The target was a YopX family protein from Paenibacillus.

Target sequence: MREIKAPRAWYKPLGVMIQPEHVESINFDTKVIGVYMDMDGRGYHRLRLSDFELMWATGLPDRKAAEIYDSDLCKDGDGKSLLQIVWAKNHQWGVKVLKGGALTEGLTFPLWHWDNCPQNDNRQLEVIGNIHDNPELLQPQGENKLG

Starting minibinder sequence: MKREYRLRQPEPRKTKRGNLVRQTFIFKIDEDDDDDDGIQVMEKIVEIDGEEVASHQGWWFDDREDLELLIENFRKKEGFELEEVEV

Co-folded model of the target and the binder:
Amino acid sequence: MREIKAPRAWYKPLGVMIQPEHVESINFDTKVIGVYMDMDGRGYHRLRLSDFELMWATGLPDRKAAEIYDSDLCKDGDGKSLLQIVWAKNHQWGVKVLKGGALTEGLTFPLWHWDNCPQNDNRQLEVIGNIHDNPELLQPQGENKLG
Amino acid sequence: MKREYRLRQPEPRKTKRGNLVRQTFIFKIDEDDDDDDGIQVMEKIVEIDGEEVASHQGWWFDDREDLELLIENFRKKEGFELEEVEV
Repeated sequence: MREIKAPRAWYKPLGVMIQPEHVESINFDTKVIGVYMDMDGRGYHRLRLSDFELMWATGLPDRKAAEIYDSDLCKDGDGKSLLQIVWAKNHQWGVKVLKGGALTEGLTFPLWHWDNCPQNDNRQLEVIGNIHDNPELLQPQGENKLG
Repeated sequence: MKREYRLRQPEPRKTKRGNLVRQTFIFKIDEDDDDDDGIQVMEKIVEIDGEEVASHQGWWFDDREDLELLIENFRKKEGFELEEVEV
């Protein structure tokens, strides 16, 4: 049986990230999600699914064997580009260039662009955060003017 | 009218296992499609030691500008060699 991986879940009302191991259940009929989250003195909550942004696993590891999830922030092999994992408008996994080292800023590439040869090479991406936990990575560093 | 923009690596890359890999990205444009504005597709051909052995599922576009920006990225930023073919 193929392994089914729980999503990462962003709870919009409170701005809290629920890691996949803390997503206990999703009931698609009732639209209720069960999560382990420390809130109001309780550790478990059944909440409306619509209050969450779900970030599914892409099924691909990064270069350090970490699972790549939707909305992850990555660097490529040169370390100079900032990239975001997206579900593109064409309903495929994409990689959007947020800050362009060797790549043109603003483009969305297929995720398989970094899979140069699926039979021979590993992923060239490295996950360094995500858009929700690491908003500081989205800010221009050059505006600091430290010299 | 159908056109292809073929972006081929000018030199193969050597893998850790010693194989020579060369990629070609093919952008297919079908201007006669009645879905008209949405059928513009990027595909990938992989050659290993001179033999075509893999291709990935296509990446379709619904905005011609996005496709053109990607072609320019391959050509100018990644150094791929462009061939335009009308079919």

All structures here were modelled and all effects on binding were predicted, not measured.

## Variant 1: N73D

Should N73D be adopted, the prediction ran, the target would be held far more weakly. N73, in the binder's first helix, had hydrogen-bonded to the target's T104, including its backbone, and rested against L107 and F109. The variant could not be placed reliably on the target, so its contacts were unknown. Aspartate has nearly the shape of asparagine, but a charge was probably unwelcome beside those hydrophobic side chains. The starting design remained the incumbent.

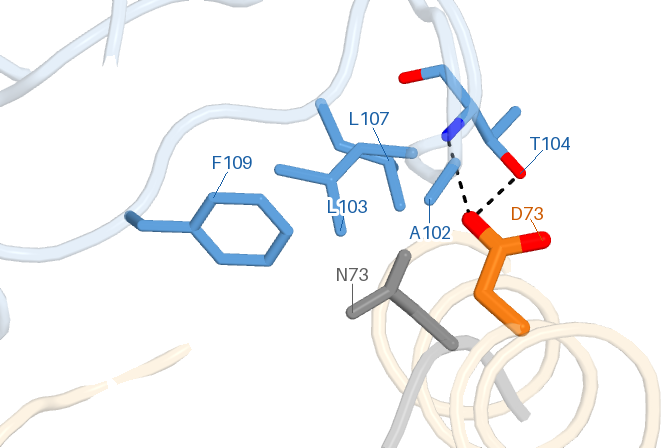
N73D near target T104, L107 and F109, with the old side chain in gray, the new one in orange and target residues in blue. The close-ups each come from a single predicted structure, whose polar contacts are dashed; the discussion ignores those that don't recur across predictions.

## Variant 2: R17W and K44R

Introducing R17W and K44R together lowered predicted binding. The binder's R17, in a loop, had only grazed target Q119, while K44, on the fourth strand, had lain against target W112 and hydrogen-bonded to its backbone. No dependable arrangement of the new complex emerged. Arginine keeps lysine's charge, but its broader tip may have fitted poorly there. The bulky tryptophan could equally have been responsible, and neither replacement was kept.

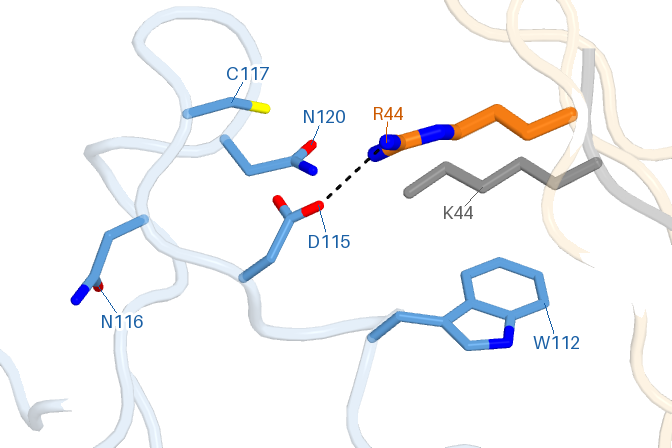
K44R with target W112, D115, N116, C117 and N120.

## Variant 3: H56E

With H56E, the binder was predicted to hold the target less firmly. H56, on the fifth strand, had leaned against target W112. The model gave no trustworthy position for the variant, but glutamate would exchange a flat ring, well suited to a tryptophan neighbour, for a negative charge not far from target D115. Either effect might explain the loss, and the incumbent stood.

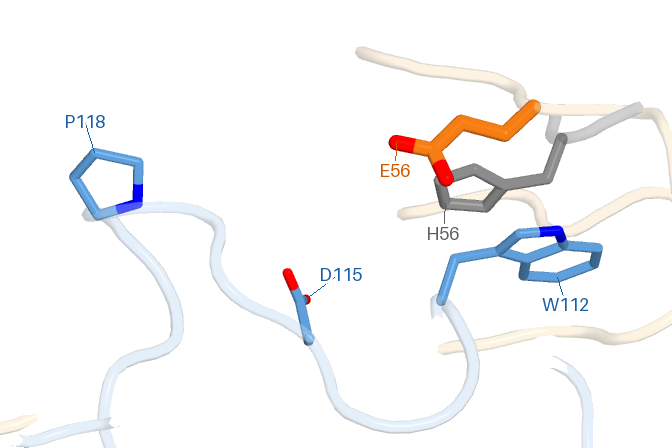
H56E with target W112, D115 and P118.

## Variant 4: L69I

Were L69I adopted, the target was expected to be held much more weakly. L69, in the binder's first helix, had made a hydrophobic contact with target L107, and the variant's binding mode was uncertain. Isoleucine is just as hydrophobic, but it branches closer to the backbone and is less comfortable in a helix. Shape therefore seemed to matter here, and leucine was retained.

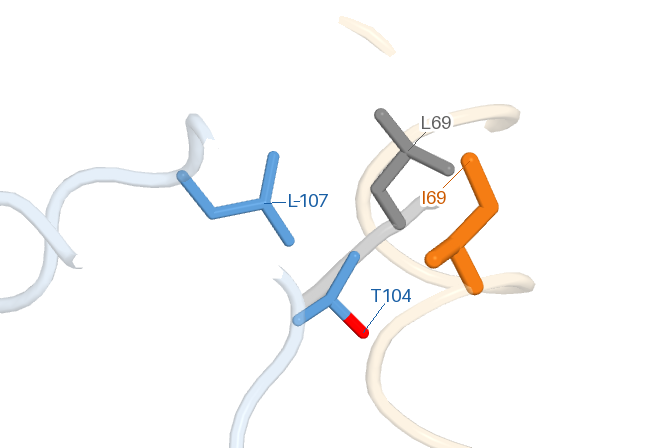
L69I with target T104 and L107.

## Variant 5: W59Q

Introducing W59Q reduced computed binding. W59, on the binder's sixth strand, had filled a broad site formed by target A88, N90, Q92, W93, G94, T108, F109, P110 and W112. The variant found no convincing placement. A narrow, polar glutamine presumably could not cover the surface that the large indole ring had buried, and the replacement was dropped.

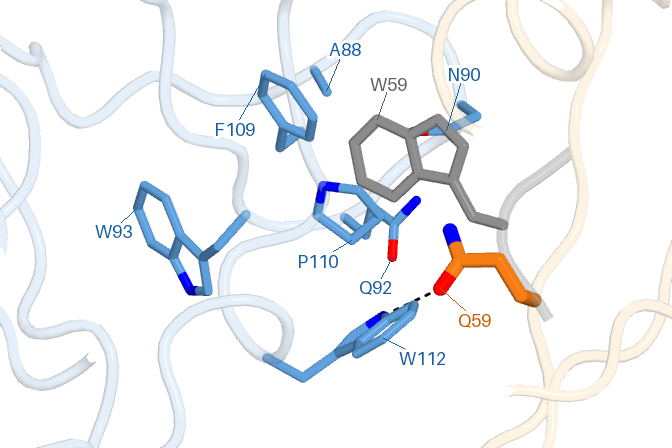
W59Q with target A88, N90, Q92, W93, F109, P110 and W112.

## Variant 6: Q57S

With Q57S, the modelled binder held the target more firmly. Position 57 lay in the binder loop between H56 and W59, and both glutamine and serine only brushed target W112. Elsewhere, the binder's V21 came into contact with target N120. The local contacts did not explain the gain, although a small polar residue may have let the loop settle more easily. This variant became the incumbent.

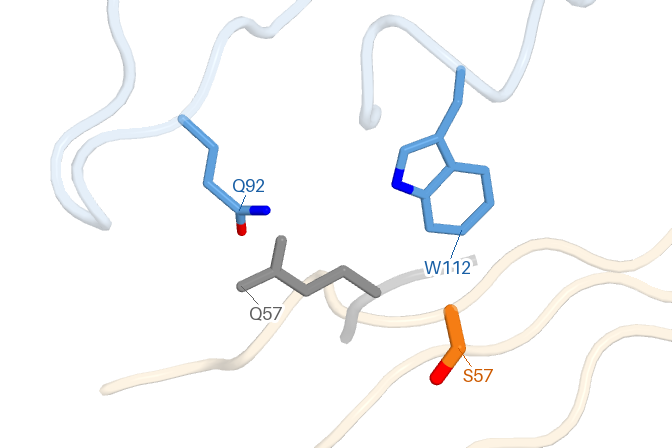
Q57S with target Q92 and W112.

## Variant 7: R13H and G58Y

Should R13H and G58Y be adopted together, the predicted hold on the target would be far weaker. In the incumbent, R13 on the second strand formed hydrogen bonds to target N120 and N122 and a salt bridge with D121. The binder's G58, in a loop, hydrogen-bonded through its backbone to target Q92.

The new complex could not be modelled with confidence. Histidine lacks arginine's reach and dependable charge, and tyrosine may have crowded the loop or strained its backbone. The two effects could not be separated, and both replacements were discarded.

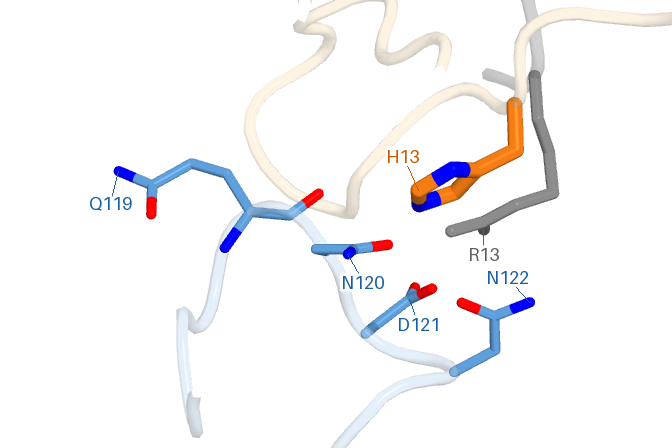
R13H with target Q119, N120, D121 and N122, with the variant laid onto the earlier design's pose.

## Variant 8: Q23S and L69V

Introducing Q23S with L69V sharply lowered predicted binding. The binder's Q23, on the third strand, had hydrogen-bonded to target N120, and L69 had touched target L107. Where the variant sat was unclear. Serine was probably too short to make the same bond, while valine shares isoleucine's early branching and has less bulk. The result agreed with L69I, but could not be assigned to either replacement alone. The incumbent was unchanged.

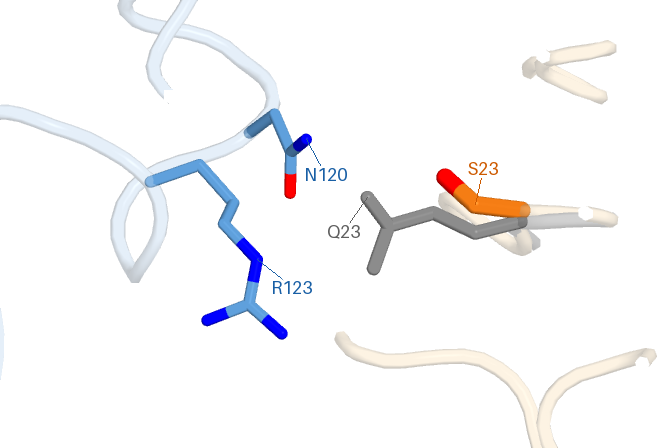
Q23S with target N120 and R123, shown with the variant superimposed on the earlier design's pose.

## Variant 9: S57L

With S57L, the binder was computed to hold the target far less firmly. The binder's S57 had made only glancing contact with target W112, and the leucine variant had no reliable placement. So slight a contact could not account for the loss. Since serine had outperformed glutamine and leucine fared much worse, this loop appeared to prefer a small polar residue and to tolerate branched hydrophobic bulk poorly. Serine stayed.

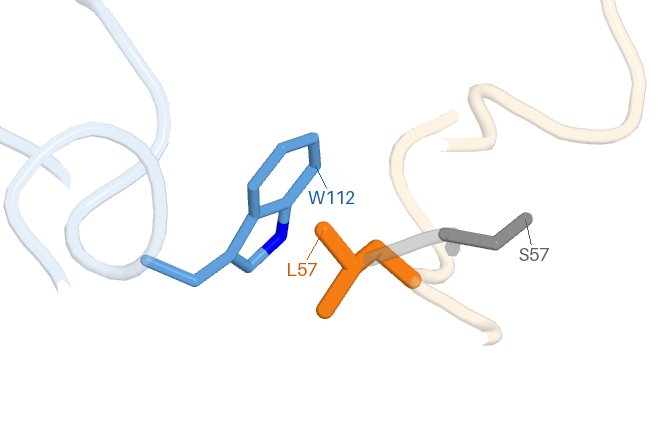
S57L beside target W112.

## Variant 10: L70D

Were L70D adopted, the target was predicted to be held much more weakly. L70, in the binder's first helix, had nestled against target L107 and F109. The model could not settle on a complex for the variant. Aspartate would remove hydrophobic surface and put a charge where it would be costly to shield from water, a likely reason for the loss. It was not carried forward.

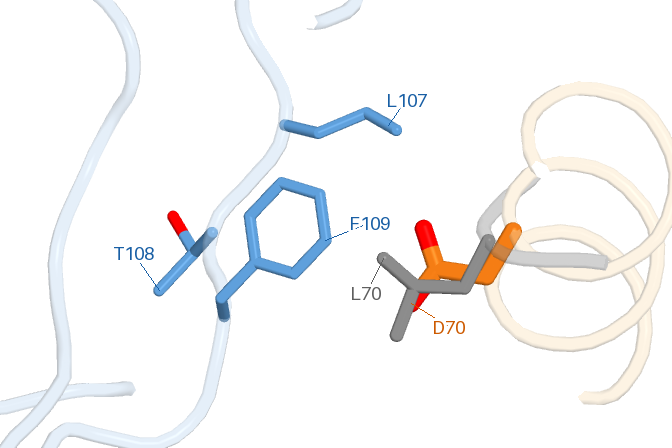
L70D with target L107, T108 and F109, with the variant overlaid on the earlier design's pose.

## Variant 11: F25T and L67A

Introducing F25T and L67A together greatly raised predicted binding. F25, on the binder's third strand, had touched target H113, whereas threonine made no lasting contact. Position 67, in the first helix, did not consistently reach the target as either leucine or alanine.

The surrounding interface shifted. The binder's Q23 gained a hydrogen bond to target N116, V46 met N116 as well, and I48 met target C117. Meanwhile, the binder's R13 lost its bonds to target N120, D121 and N122. Removing bulk may have let the binder's sheet seat differently, and threonine suits a strand as alanine suits a helix. Neither replacement could be credited alone, and both entered the incumbent.

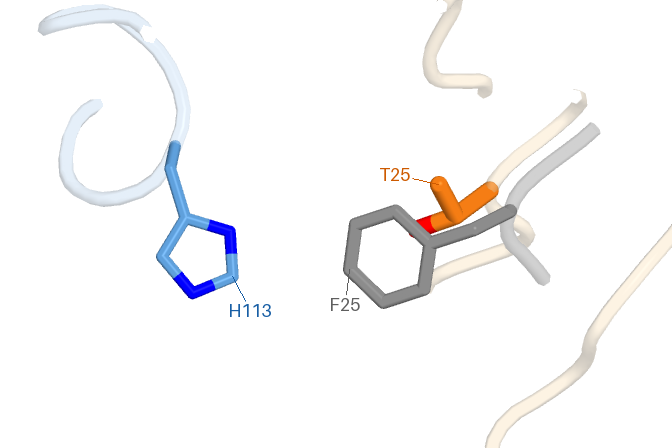
F25T beside target H113.

## Variant 12: N73D

With N73D, now made on the updated incumbent, the binder was predicted to hold the target less firmly. This time the contacts could be read. Aspartate kept the hydrogen bonds to target T104 and touched L103, but no longer lay against L107 and F109.

Elsewhere, the binder's W59 lost contact with target W93 and W112, and D66 gave up its salt bridge with target K89 and touched L107. The binder's F74 reached target L103, and K77 formed a salt bridge with target D76, but these gains apparently did not compensate. Both tests of N73D suggested that this position needed hydrogen bonding without a charge, and asparagine was kept.

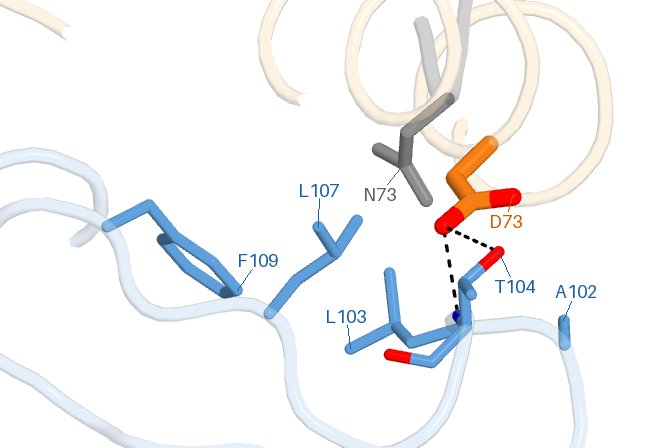
N73D with target A102, L103, T104, L107 and F109.

## Variant 13: Q23E

Should Q23E be adopted, the modelling indicated, the target would be held more tightly. The binder's Q23 had been hydrogen-bonded to target N116. Glutamate bonded to target N120 instead, lay against R123 and formed a salt bridge with it.

The binder's R13 also recovered its hydrogen bond to target N120 and its salt bridge with D121, and touched N122 again. In exchange, the binder's K44 lost its bond to the backbone of target W112, and V46 left N116. Glutamate offered glutamine's reach with a charge complementary to R123, which plausibly secured this target loop. The variant became the incumbent.

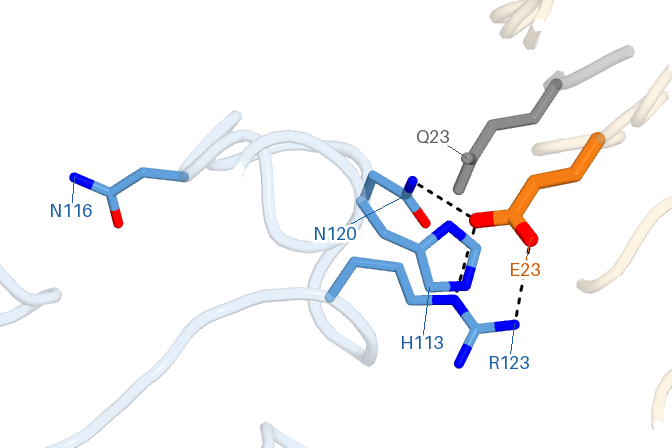
Q23E with target H113, N116, N120 and R123.

## Variant 14: E23G

Introducing E23G caused a large fall in computed binding. Glycine made no persistent contact, so the hydrogen bond to target N120 and the salt bridge with R123 disappeared. The binder's R13 also lost its bond to target N120, and T15 and K16 lost their contacts with target D121, although K44 gained a hydrogen bond to target N116. These wider losses suggested that E23 had helped hold the target loop against neighbouring binder residues. Glycine may also have loosened the strand, and it was rejected.

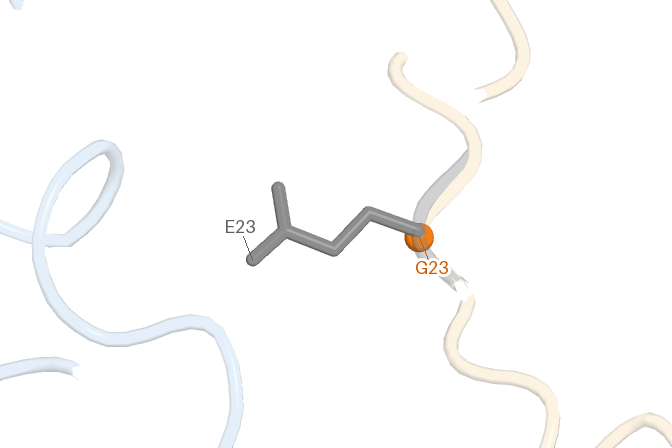
E23G, with the old binder laid onto the new pose and no target residue close enough to be drawn.

## Variant 15: W59F and E78F

With W59F and E78F, the binder was expected to hold the target far less firmly. Phenylalanine at binder position 59 still touched target N90, Q92, F109, P110 and W112, but did not reach A88, W93, G94 or T108. In the first helix, E78 had touched target L103 and formed a salt bridge with R123. F78 spread across target L103, F109, H113, W114 and R123, but could not make that bridge.

The binder's R13 exchanged its hydrogen bond to target N120 for bonds to N122 and the Q119 backbone, and V46 met Q119. The binder's T15 and V21 lost touch with target D121 and N120, respectively. An underfilled tryptophan site, the missing salt bridge or both may have outweighed the added contacts. Neither replacement was retained.

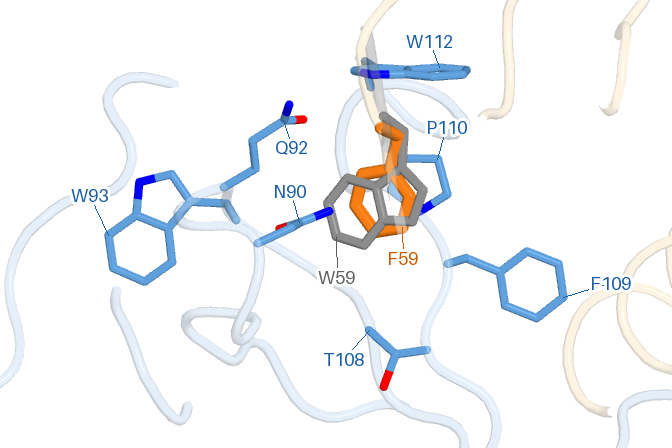
W59F with target N90, Q92, W93, T108, F109, P110 and W112.

## Variant 16: E23K

Were E23K adopted, the predicted grip on the target would be much weaker. Lysine kept none of glutamate's contacts with target N120 and R123, and the binder's R13 lost its hold on target N120, D121 and N122. The reversed charge was probably repelled by R123. Together with the glutamine and glycine results, this suggested that position 23 benefited from both reach and negative charge. The incumbent kept E23.

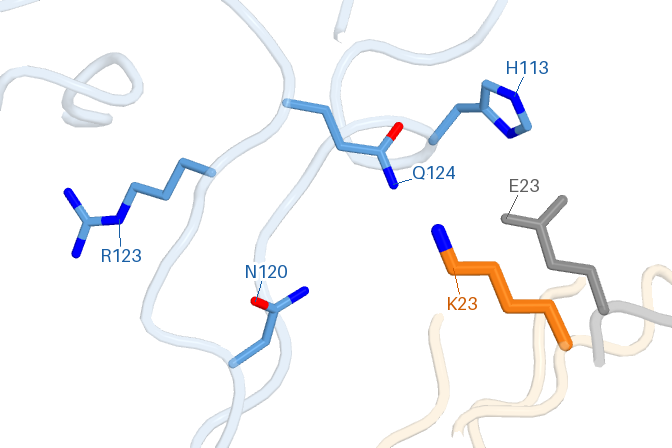
E23K with target H113, N120, R123 and Q124.

## What the predictions favored

The best design carried Q23E, F25T, Q57S and L67A. It was predicted to bind far better than the starting design, and its interface was modelled with confidence.

Final sequence: MKREYRLRQPEPRKTKRGNLVRETTIFKIDEDDDDDDGIQVMEKIVEIDGEEVASHSGWWFDDREDAELLIENFRKKEGFELEEVEV

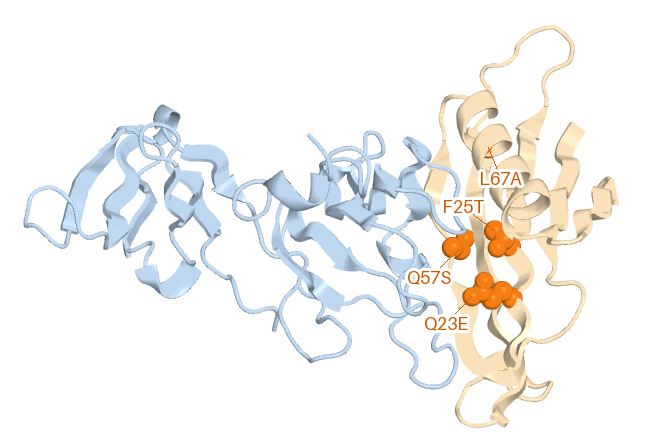
The whole final complex, with the target in pale blue, the binder in pale orange and side chains that differ from the start as orange spheres.

The predictions favored tryptophan at binder position 59, filling the site lined by target W93, F109, P110 and W112. Beside it, the backbones of G58 and W60 bonded to target Q92 and N90, while M42, K44 and H56 gathered around target W112. In the binder's helix, leucines at 69 and 70 suited the hydrophobic patch at target L107 and F109, and a neutral asparagine at 73 bonded to T104 while resting on that patch.

Around the target's Q119 to R123 loop, the predictions favored complementary charges: glutamate at binder position 23 for R123, supported by E78, and R13 for D121. They also favored a small polar residue at 57, and the smaller T25 and A67 as a pair.

Replacements to avoid, on these predictions, were acidic residues at binder positions 56, 70 and 73, early-branching side chains at 69, leucine at 57, smaller side chains at 59, and glycine or lysine at 23. Evidence against the replacements at 13, 17, 44, 58 and 78 was less direct, because each was tried only as part of a pair.